Student: The target is a DUF1036 domain-containing protein from Alphaproteobacteria.

Target sequence: MLAVSRGLRRKTARHIFGACLGAAFAALLATGEARAEFTVCNQTLDVVNLAVGQKVDNADQTDGWWTIGANQCVNVIKEELANRYIYIYATDVFGHAILTGATDMCIERRRFSIRGIDECWERGHIAAKFLEVDTLEQVRWTFFLTGNAP

Starting minibinder: QFYFQMPEEMFQRLKQAMQENGGDGDDDDFDRLLEDYFDSRGDDDLRKFYEDRKESIRFFKQQFLNAQALLQ

Structure prediction before any mutation:
């Protein structure tokens, strides 16, 4: 669908040199956005904040935050998945968890990158329950949030 | 609490199939498309993943058809 977004689309005046239109159109049709290797889509009516946990260089690491608007997707991990298990934690705009998880990992209220998942509180971080995602050894995975918890 | 998940290739196949059918397939058509996908892959773990989450994936189909946002 080309009813993008685009927003910019060059305003009409430039269409008069129509020869470039074909090339630009072909580039858009190349579906240039290959999906990232781990994509999270927010199909709820509210904004969602997302944190992710995974192994990086042989150590657990958590990173936050991605802010995902209603009906939007974000590319969270942009390399082929090397970890079978990926962990996610999601909140509403008030910081309330919206996914039920069982794995303690570390977060902060603001943007963060935290190495290690042990002793979050003692290290001055916040412990949160992350949901374990089993990717079944697939190299590309998509996760969809589809409604608010009651 | 409400979510789906699946391999990206499975999602793209479903999306393409819904676009080709004009979005009017029923649950039996949807199940047949997925069985064809699993057969072509020969992936028993992925088939079991689907069987264990069949209800959630069917719910996703409805959300995809309703929202239309992903298709524009």
């Amino acid at each position: 669908m080309l009813a993008v977004s685009r927003g910019l689309r060059r305003k009409t005046a430039r269409h008069i040199f129509g020869a470039c239109l074909g090339a630009a159109f072909a580039a858009l049709l190349a579906t240039g956005e290959a999906r990232a290797e781990f994509t999270v889509c927010n199909q709820t009516l509210d904004v969602v904040n997302l944190a992710v946990g995974q192994k990086v260089d042989n150590a657990d690491q958590t990173d936050g935050w991605w802010t995902i608007g209603a009906n939007q997707c974000v590319n969270v991990i942009k390399e082929e998945l090397a970890n079978r298990y990926i962990y996610i934690y999601a909140t509403d705009v008030f910081g309330h968890a919206i996914l039920t998880g069982a794995t303690d990992m570390c977060i902060e209220r603001r943007r963060f990158s935290i190495r290690g998942i042990d002793e979050c509180w003692e290290r001055g971080h916040i412990a949160a329950k992350f949901l374990e995602v089993d990717t079944l050894e697939q190299v590309r995975w998509t996760f969809f949030l589809t409604g608010n918890a009651p | 609490q409400f979510y789906f998940q699946m391999p990206e290739e499975m999602f793209q196949r479903l999306k393409q199939a819904m676009q080709e059918n004009g979005g009017d397939g029923d649950d039996d058509d949807f199940d047949r498309l997925l069985e064809d996908y699993f057969d072509s892959r020969g992936d028993d773990d992925l088939r079991k993943f689907y069987e264990d989450r069949k209800e959630s994936i069917r719910f996703f189909k409805q959300q995809f058809l309703n929202a239309q946002a992903l298709l524009q």

Tutor: All structures and binding outcomes here are computed, not measured.

Student: What happens on mutating the binder's glutamate 8 to glutamine?

Tutor: Glu8, in the first helix, forms a salt bridge with target Arg35 and hydrogen bonds with Thr142 and the Arg140 backbone. The mutation is predicted to boost binding, making this candidate the incumbent. Gln8 keeps only the Arg140 contacts, while binder Gln63 gains a hydrogen bond to target Gln43. The negative charge seems dispensable here.

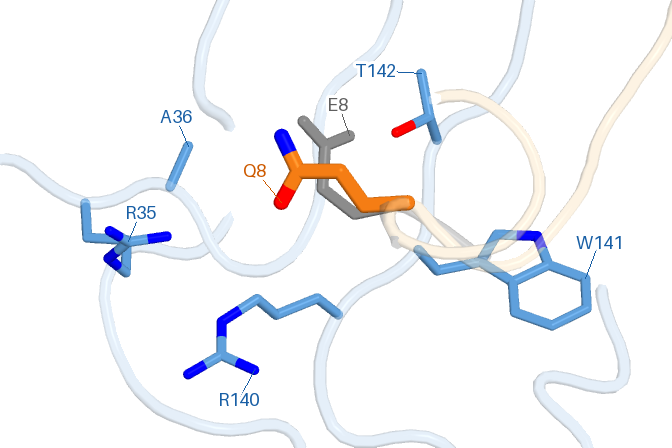
Glutamate 8 to glutamine near target Arg35, Arg140 and Thr142, with the old side chain gray, the new orange and target residues blue. Each close-up shows one of several predicted models, with close polar atoms joined by dashes; the text goes by what most predictions agree on, which may be fewer bonds.

Student: What about phenylalanine 4 to glutamate, phenylalanine 11 to isoleucine and leucine 70 to glutamate?

Tutor: Both phenylalanines pack against target Phe144, and Leu70 against target Gln43, Asn71 and Cys73. This is a far poorer predicted binder than the incumbent, with no reliable placement. Putting charges in place of hydrophobic contacts may be costly.

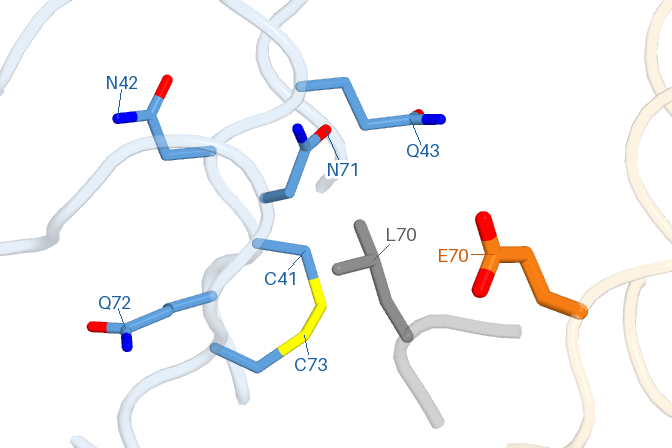
Leucine 70 to glutamate, overlaid on the earlier pose near target Gln43, Asn71 and Cys73.

Student: And glutamine 16 to lysine, glycine 25 to methionine and leucine 70 to proline?

Tutor: Of these, only Leu70, in the binder's tail, steadily touches the target. The modelled interface improves, and all three mutations carry forward. None of the new residues makes a lasting contact. Binder Tyr3 gains a backbone hydrogen bond to target Thr146, but other contacts disappear, leaving the improvement unexplained.

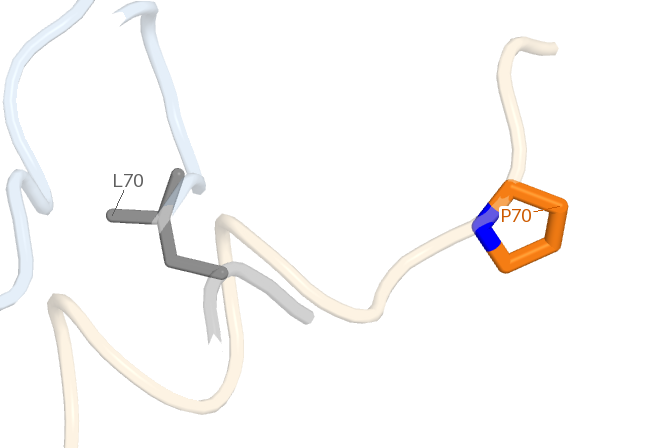
Leucine 70 to proline, with the old binder overlaid on the new pose and no target residue close enough to draw.

Student: How about phenylalanine 4 to leucine, glutamate 9 to serine and glutamine 63 to proline?

Tutor: Phe4, on the binder's strand, pairs backbones with target Phe144. Glu9 forms a salt bridge with target Arg140, and Gln63 hydrogen-bonds to the target's Gly147 backbone. The candidate is predicted to bind much more weakly. Leu4 retains its contacts, but Ser9 loses the bridge and Pro63 only grazes the target. Proline may also distort the third helix.

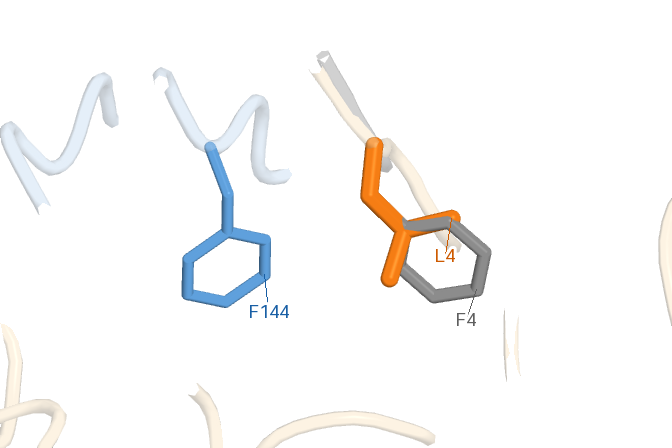
Phenylalanine 4 to leucine beside target Phe144.

Student: What does tyrosine 50 to methionine do?

Tutor: Tyr50, in the third helix, just brushes target Trp141. The mutation is predicted to diminish binding, so the incumbent stays. Met50 has no steady target contact. So small a loss explains little; perhaps the ring supports the binder's own fold.

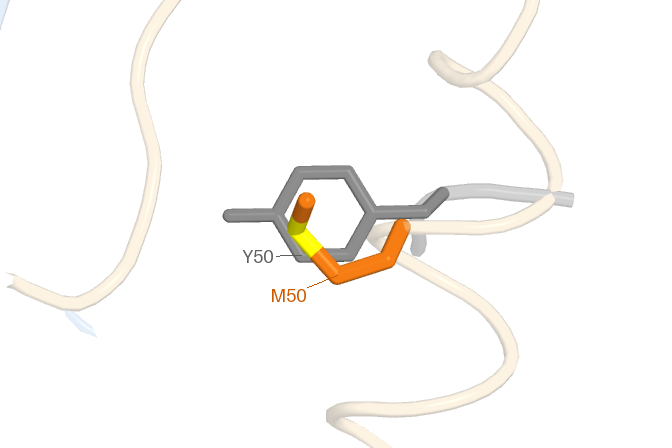
Tyrosine 50 to methionine, with the old binder overlaid on the new pose and no target residue close enough to draw.

Student: Then methionine 6 to tyrosine, phenylalanine 11 to methionine and alanine 67 to threonine?

Tutor: Met6 pairs backbones with target Thr142 and packs on Phe144. Phe11 rests against both, and Ala67 grazes target Asn71. The modelled interface deteriorates sharply. Tyr6 keeps its contacts and Thr67 reaches Phe144, but Met11 loses its hold, and binder Tyr3 loses its bond to target Thr146. The missing ring at 11 is one plausible cause.

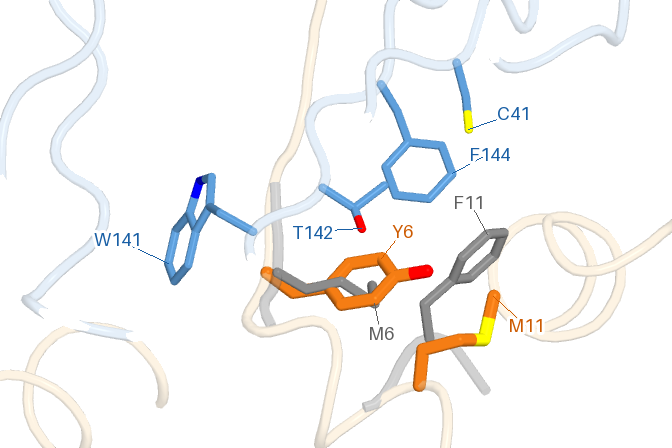
Methionine 6 to tyrosine and phenylalanine 11 to methionine near target Thr142 and Phe144.

Student: What of phenylalanine 2 to tyrosine with phenylalanine 11 to glutamine?

Tutor: Phe2, just before the strand, hydrogen-bonds through its backbone to target Thr146 and packs on Asn148 and Ala149. Phe11 lies against target Thr142 and Phe144. The pair is predicted to diminish binding greatly. Tyr2 preserves its contacts and Gln11 adds a hydrogen bond to Thr142, but the pose shifts. A polar amide may substitute badly for a ring beside Phe144.

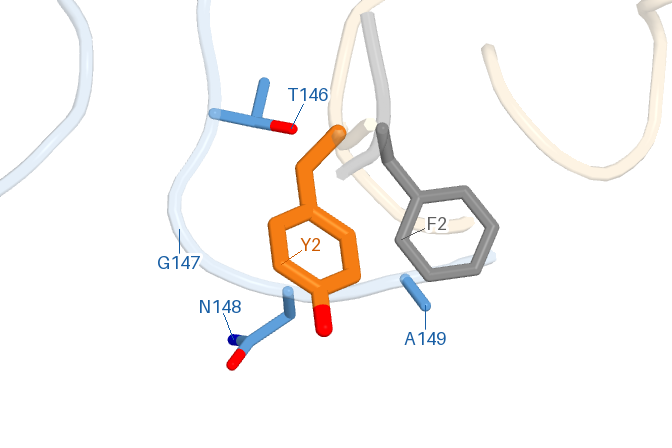
Phenylalanine 2 to tyrosine beside target Thr146, Asn148 and Ala149.

Student: And tyrosine 50 to arginine?

Tutor: Again, Tyr50 has only a glancing contact with target Trp141. The result is a much poorer predicted binder, without a trustworthy pose. Together with the methionine result, this suggests that the ring has a structural role that a charged side chain fills especially badly.

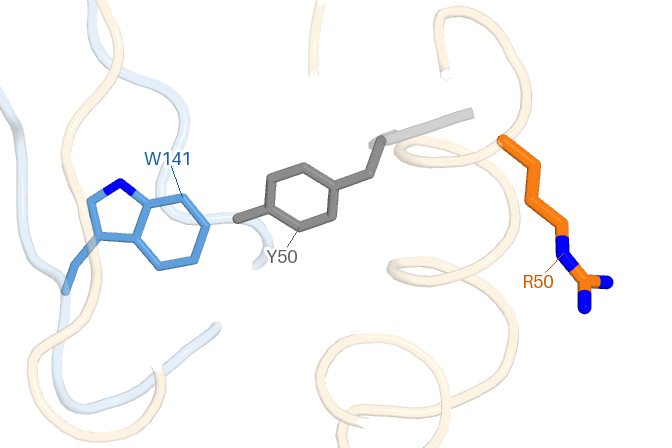
Tyrosine 50 to arginine, overlaid on the earlier pose near target Trp141.

Student: What about proline 7 to phenylalanine, glutamate 9 to glutamine and leucine 46 to proline?

Tutor: Pro7 ends the strand against target Gln138 and Trp141, Glu9 pairs with target Arg140, and Leu46 packs on that same tryptophan. Binding is predicted to be far weaker, and no convincing complex emerges. Removing proline where the strand meets the first helix, or introducing it into the third, could upset the fold.

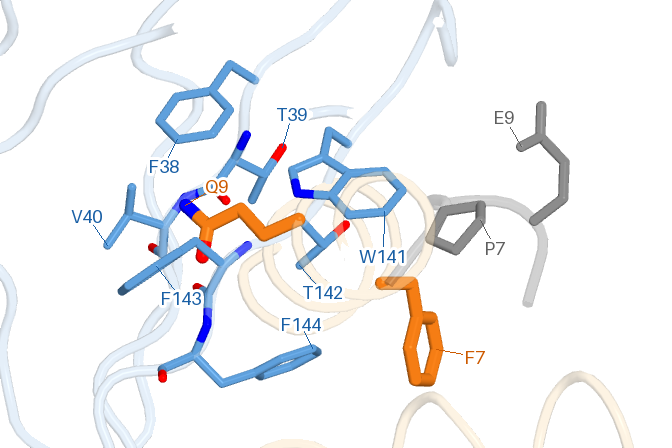
Proline 7 to phenylalanine and glutamate 9 to glutamine, overlaid on the earlier pose near target Trp141 and Thr142.

Student: How do glutamine 5 to methionine, glutamate 9 to phenylalanine and phenylalanine 60 to methionine fare?

Tutor: Gln5 hydrogen-bonds to target Trp141 and packs on Phe143, Glu9 has its salt bridge, and Phe60 touches target Gln43 and Phe144. The modelled interface deteriorates severely, leaving the binder's position uncertain. Losing polar contacts or aromatic packing could each contribute.

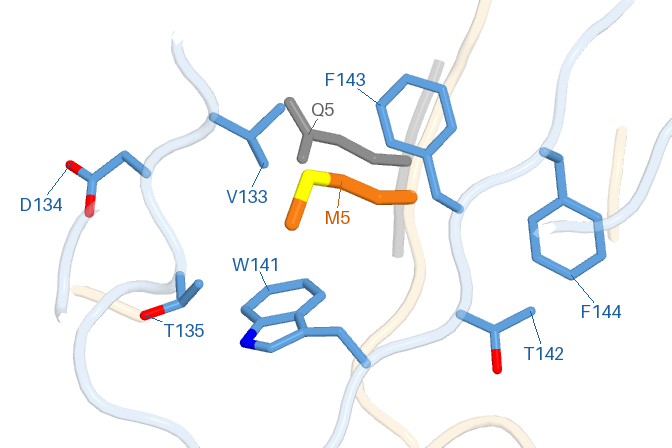
Glutamine 5 to methionine near target Trp141 and Phe143.

Student: And phenylalanine 4 to valine, proline 7 to leucine and phenylalanine 64 to tyrosine?

Tutor: Phe4 sits against target Phe144, Pro7 against target Gln138 and Trp141, and Phe64 skims target Gln43. These mutations are predicted to diminish binding substantially, with no dependable pose. Valine may cover Phe144 poorly, and leucine lacks proline's rigidity.

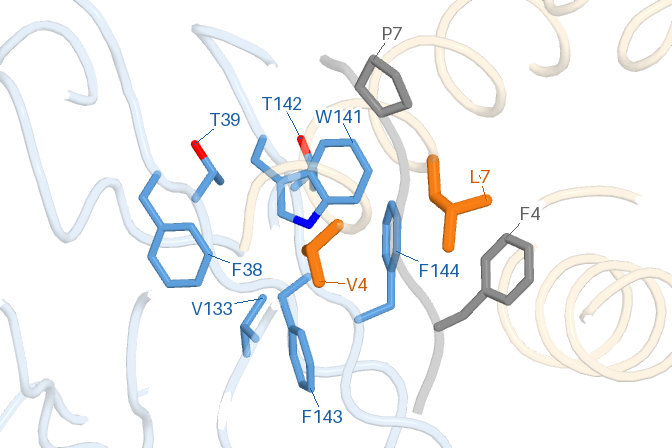
Phenylalanine 4 to valine and proline 7 to leucine, overlaid on the earlier pose near target Trp141 and Phe144.

Student: What about phenylalanine 4 to tyrosine, proline 7 to glutamine and phenylalanine 11 to tryptophan?

Tutor: Both old rings meet target Phe144, while Pro7 rests on target Trp141. This candidate is predicted to bind far more weakly and finds no settled pose. Losing Pro7 or crowding position 11 might be responsible, but the effects cannot be separated.

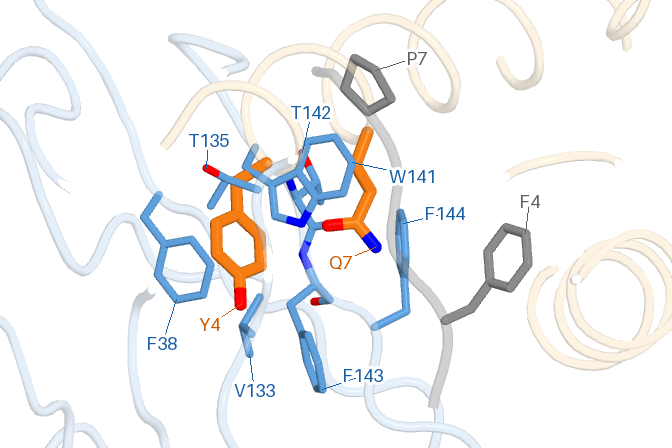
Proline 7 to glutamine and phenylalanine 4 to tyrosine, overlaid on the earlier pose near target Trp141 and Phe144.

Student: And glutamine 5 to serine with glutamate 9 to aspartate?

Tutor: Gln5 contacts target Trp141 and Phe143, and Glu9 pairs with target Arg140. This is a better predicted binder and becomes the incumbent. Ser5 keeps the packing and the Trp141 hydrogen bond, so a small polar residue seems sufficient. Yet Asp9 makes no steady contact, and binder Phe4 stops packing on target Phe144. The contacts don't explain the gain.

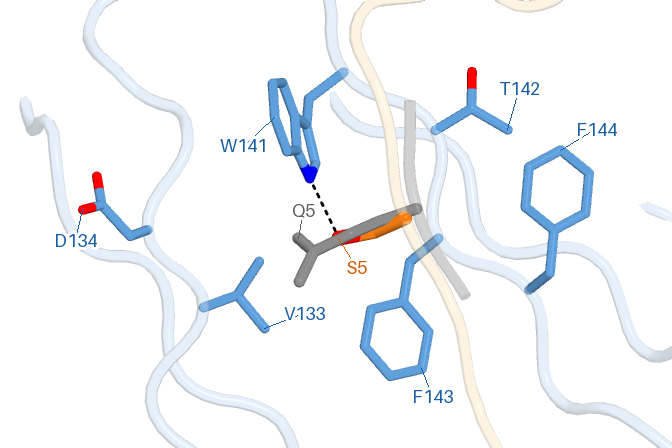
Glutamine 5 to serine near target Trp141 and Phe143.

Student: What about phenylalanine 4 to tyrosine, glutamine 8 to lysine, glutamine 12 to glutamate and serine 56 to lysine?

Tutor: Phe4 pairs backbones with target Phe144, as Gln8 does with target Arg140. Gln12 and Ser56 have no steady contacts. The candidate is predicted to bind more tightly, and all four mutations are kept. Tyr4 hydrogen-bonds to target Gln43 and packs on Phe144 and Thr146. Lys8 hydrogen-bonds to target Thr39 and the Ala36 backbone, while Lys56 has no steady partner. Glu12 forms a salt bridge with Arg140, perhaps offsetting the nearby positive charge of Lys8. The added polar contacts probably help, though none is tested alone.

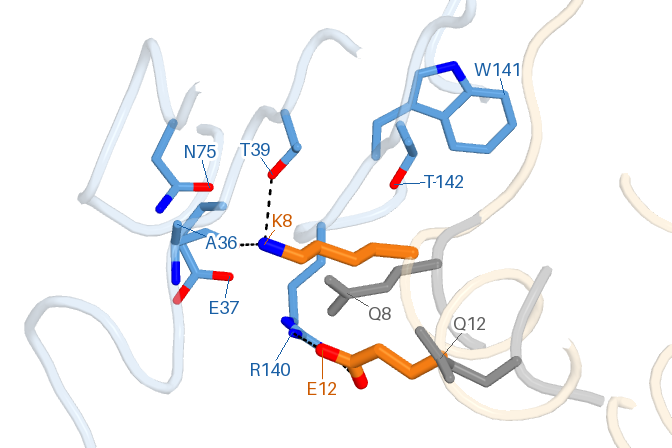
Glutamine 8 to lysine and glutamine 12 to glutamate near target Ala36, Thr39 and Arg140.

Student: Then phenylalanine 2 to glycine, aspartate 27 to leucine and aspartate 43 to asparagine?

Tutor: Phe2 hydrogen-bonds to target Thr146 and packs on Gly147 and Asn148. Asp27 has no steady contact, and Asp43 grazes target Gln138. The modelled interface improves, giving a new incumbent. Gly2 gives up the packing but adds a backbone hydrogen bond to Gly147, which glycine's flexibility may allow. Leu27 and Asn43 leave their positions' contacts unchanged.

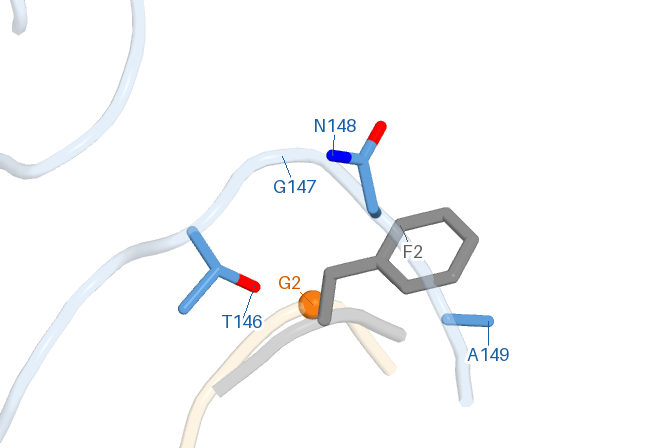
Phenylalanine 2 to glycine beside target Thr146, Gly147 and Asn148.

Student: And tyrosine 4 to phenylalanine, aspartate 45 to lysine, lysine 56 to arginine and alanine 67 to glycine?

Tutor: Tyr4 touches target Gln43, Phe144 and Thr146, and Asp45 brushes target Leu136. Lys56 now packs on target Pro150, and Ala67 on target Gln43 and Asn71. The result is a far poorer predicted binder. Without the hydroxyl, Phe4 loses the Gln43 hydrogen bond. Arg56 leaves Pro150, while Lys45 and Gly67 only skim the target. These losses may add up, and glycine could loosen the helix.

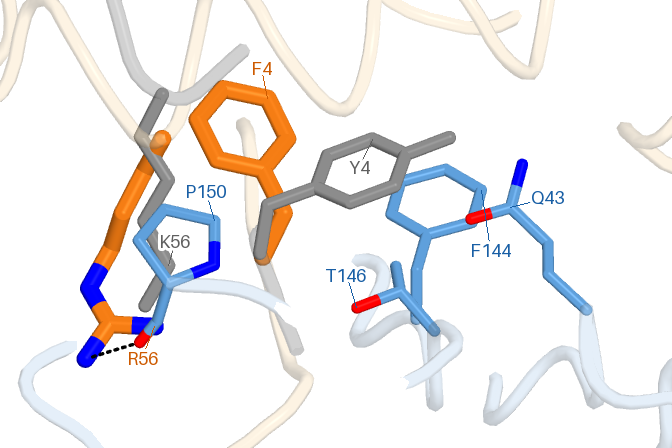
Tyrosine 4 to phenylalanine and lysine 56 to arginine near target Gln43, Phe144 and Pro150.

Student: Which design comes out best?

Tutor: The incumbent carrying Gly2, Leu27 and Asn43. It is predicted to bind far more tightly than the starting design, with a confidently modelled interface.

Final sequence: QGYYSMPKDMFERLKKAMQENGGDMDLDDFDRLLEDYFDSRGNDDLRKFYEDRKEKIRFFKQQFLNAQAPLQ

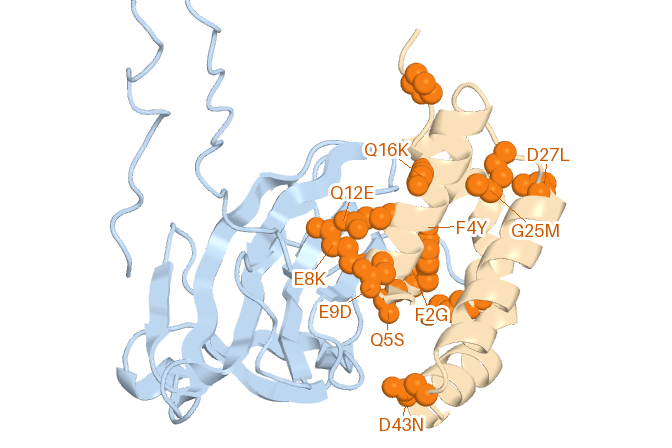
The final complex, with the target pale blue, the binder pale orange and side chains that differ from the start as orange spheres.

Student: So what does this target want from a binder?

Tutor: The predictions favor backbone pairing between binder positions 2 to 8 and the target's stretch from Arg140 to Gly147. Along that segment, they favor flexible Gly2, aromatic Tyr3 against target Leu99, Leu131 and Phe143, and small, polar Ser5 and rigid Pro7 against target Trp141. Target Phe144 is surrounded by hydrophobic binder side chains from Tyr4, Met6, Phe11 and Phe64, with the Tyr4 hydroxyl reaching target Gln43.

In the first helix, Lys8 supplies hydrogen bonds, while acidic Asp9 and Glu12 both pair with target Arg140 in the final model. The third helix adds Leu46 and Phe49 against target Leu136, Phe59 and Phe60 against target Pro150, and polar Gln63 by target Gln43 and Thr146.

The predictions argue against replacing Tyr50, despite its minimal contact. They also discourage replacing Pro7 or Phe11, putting a nonaromatic residue at 4, or introducing proline into the third helix, although those mutations appear only in combination with others.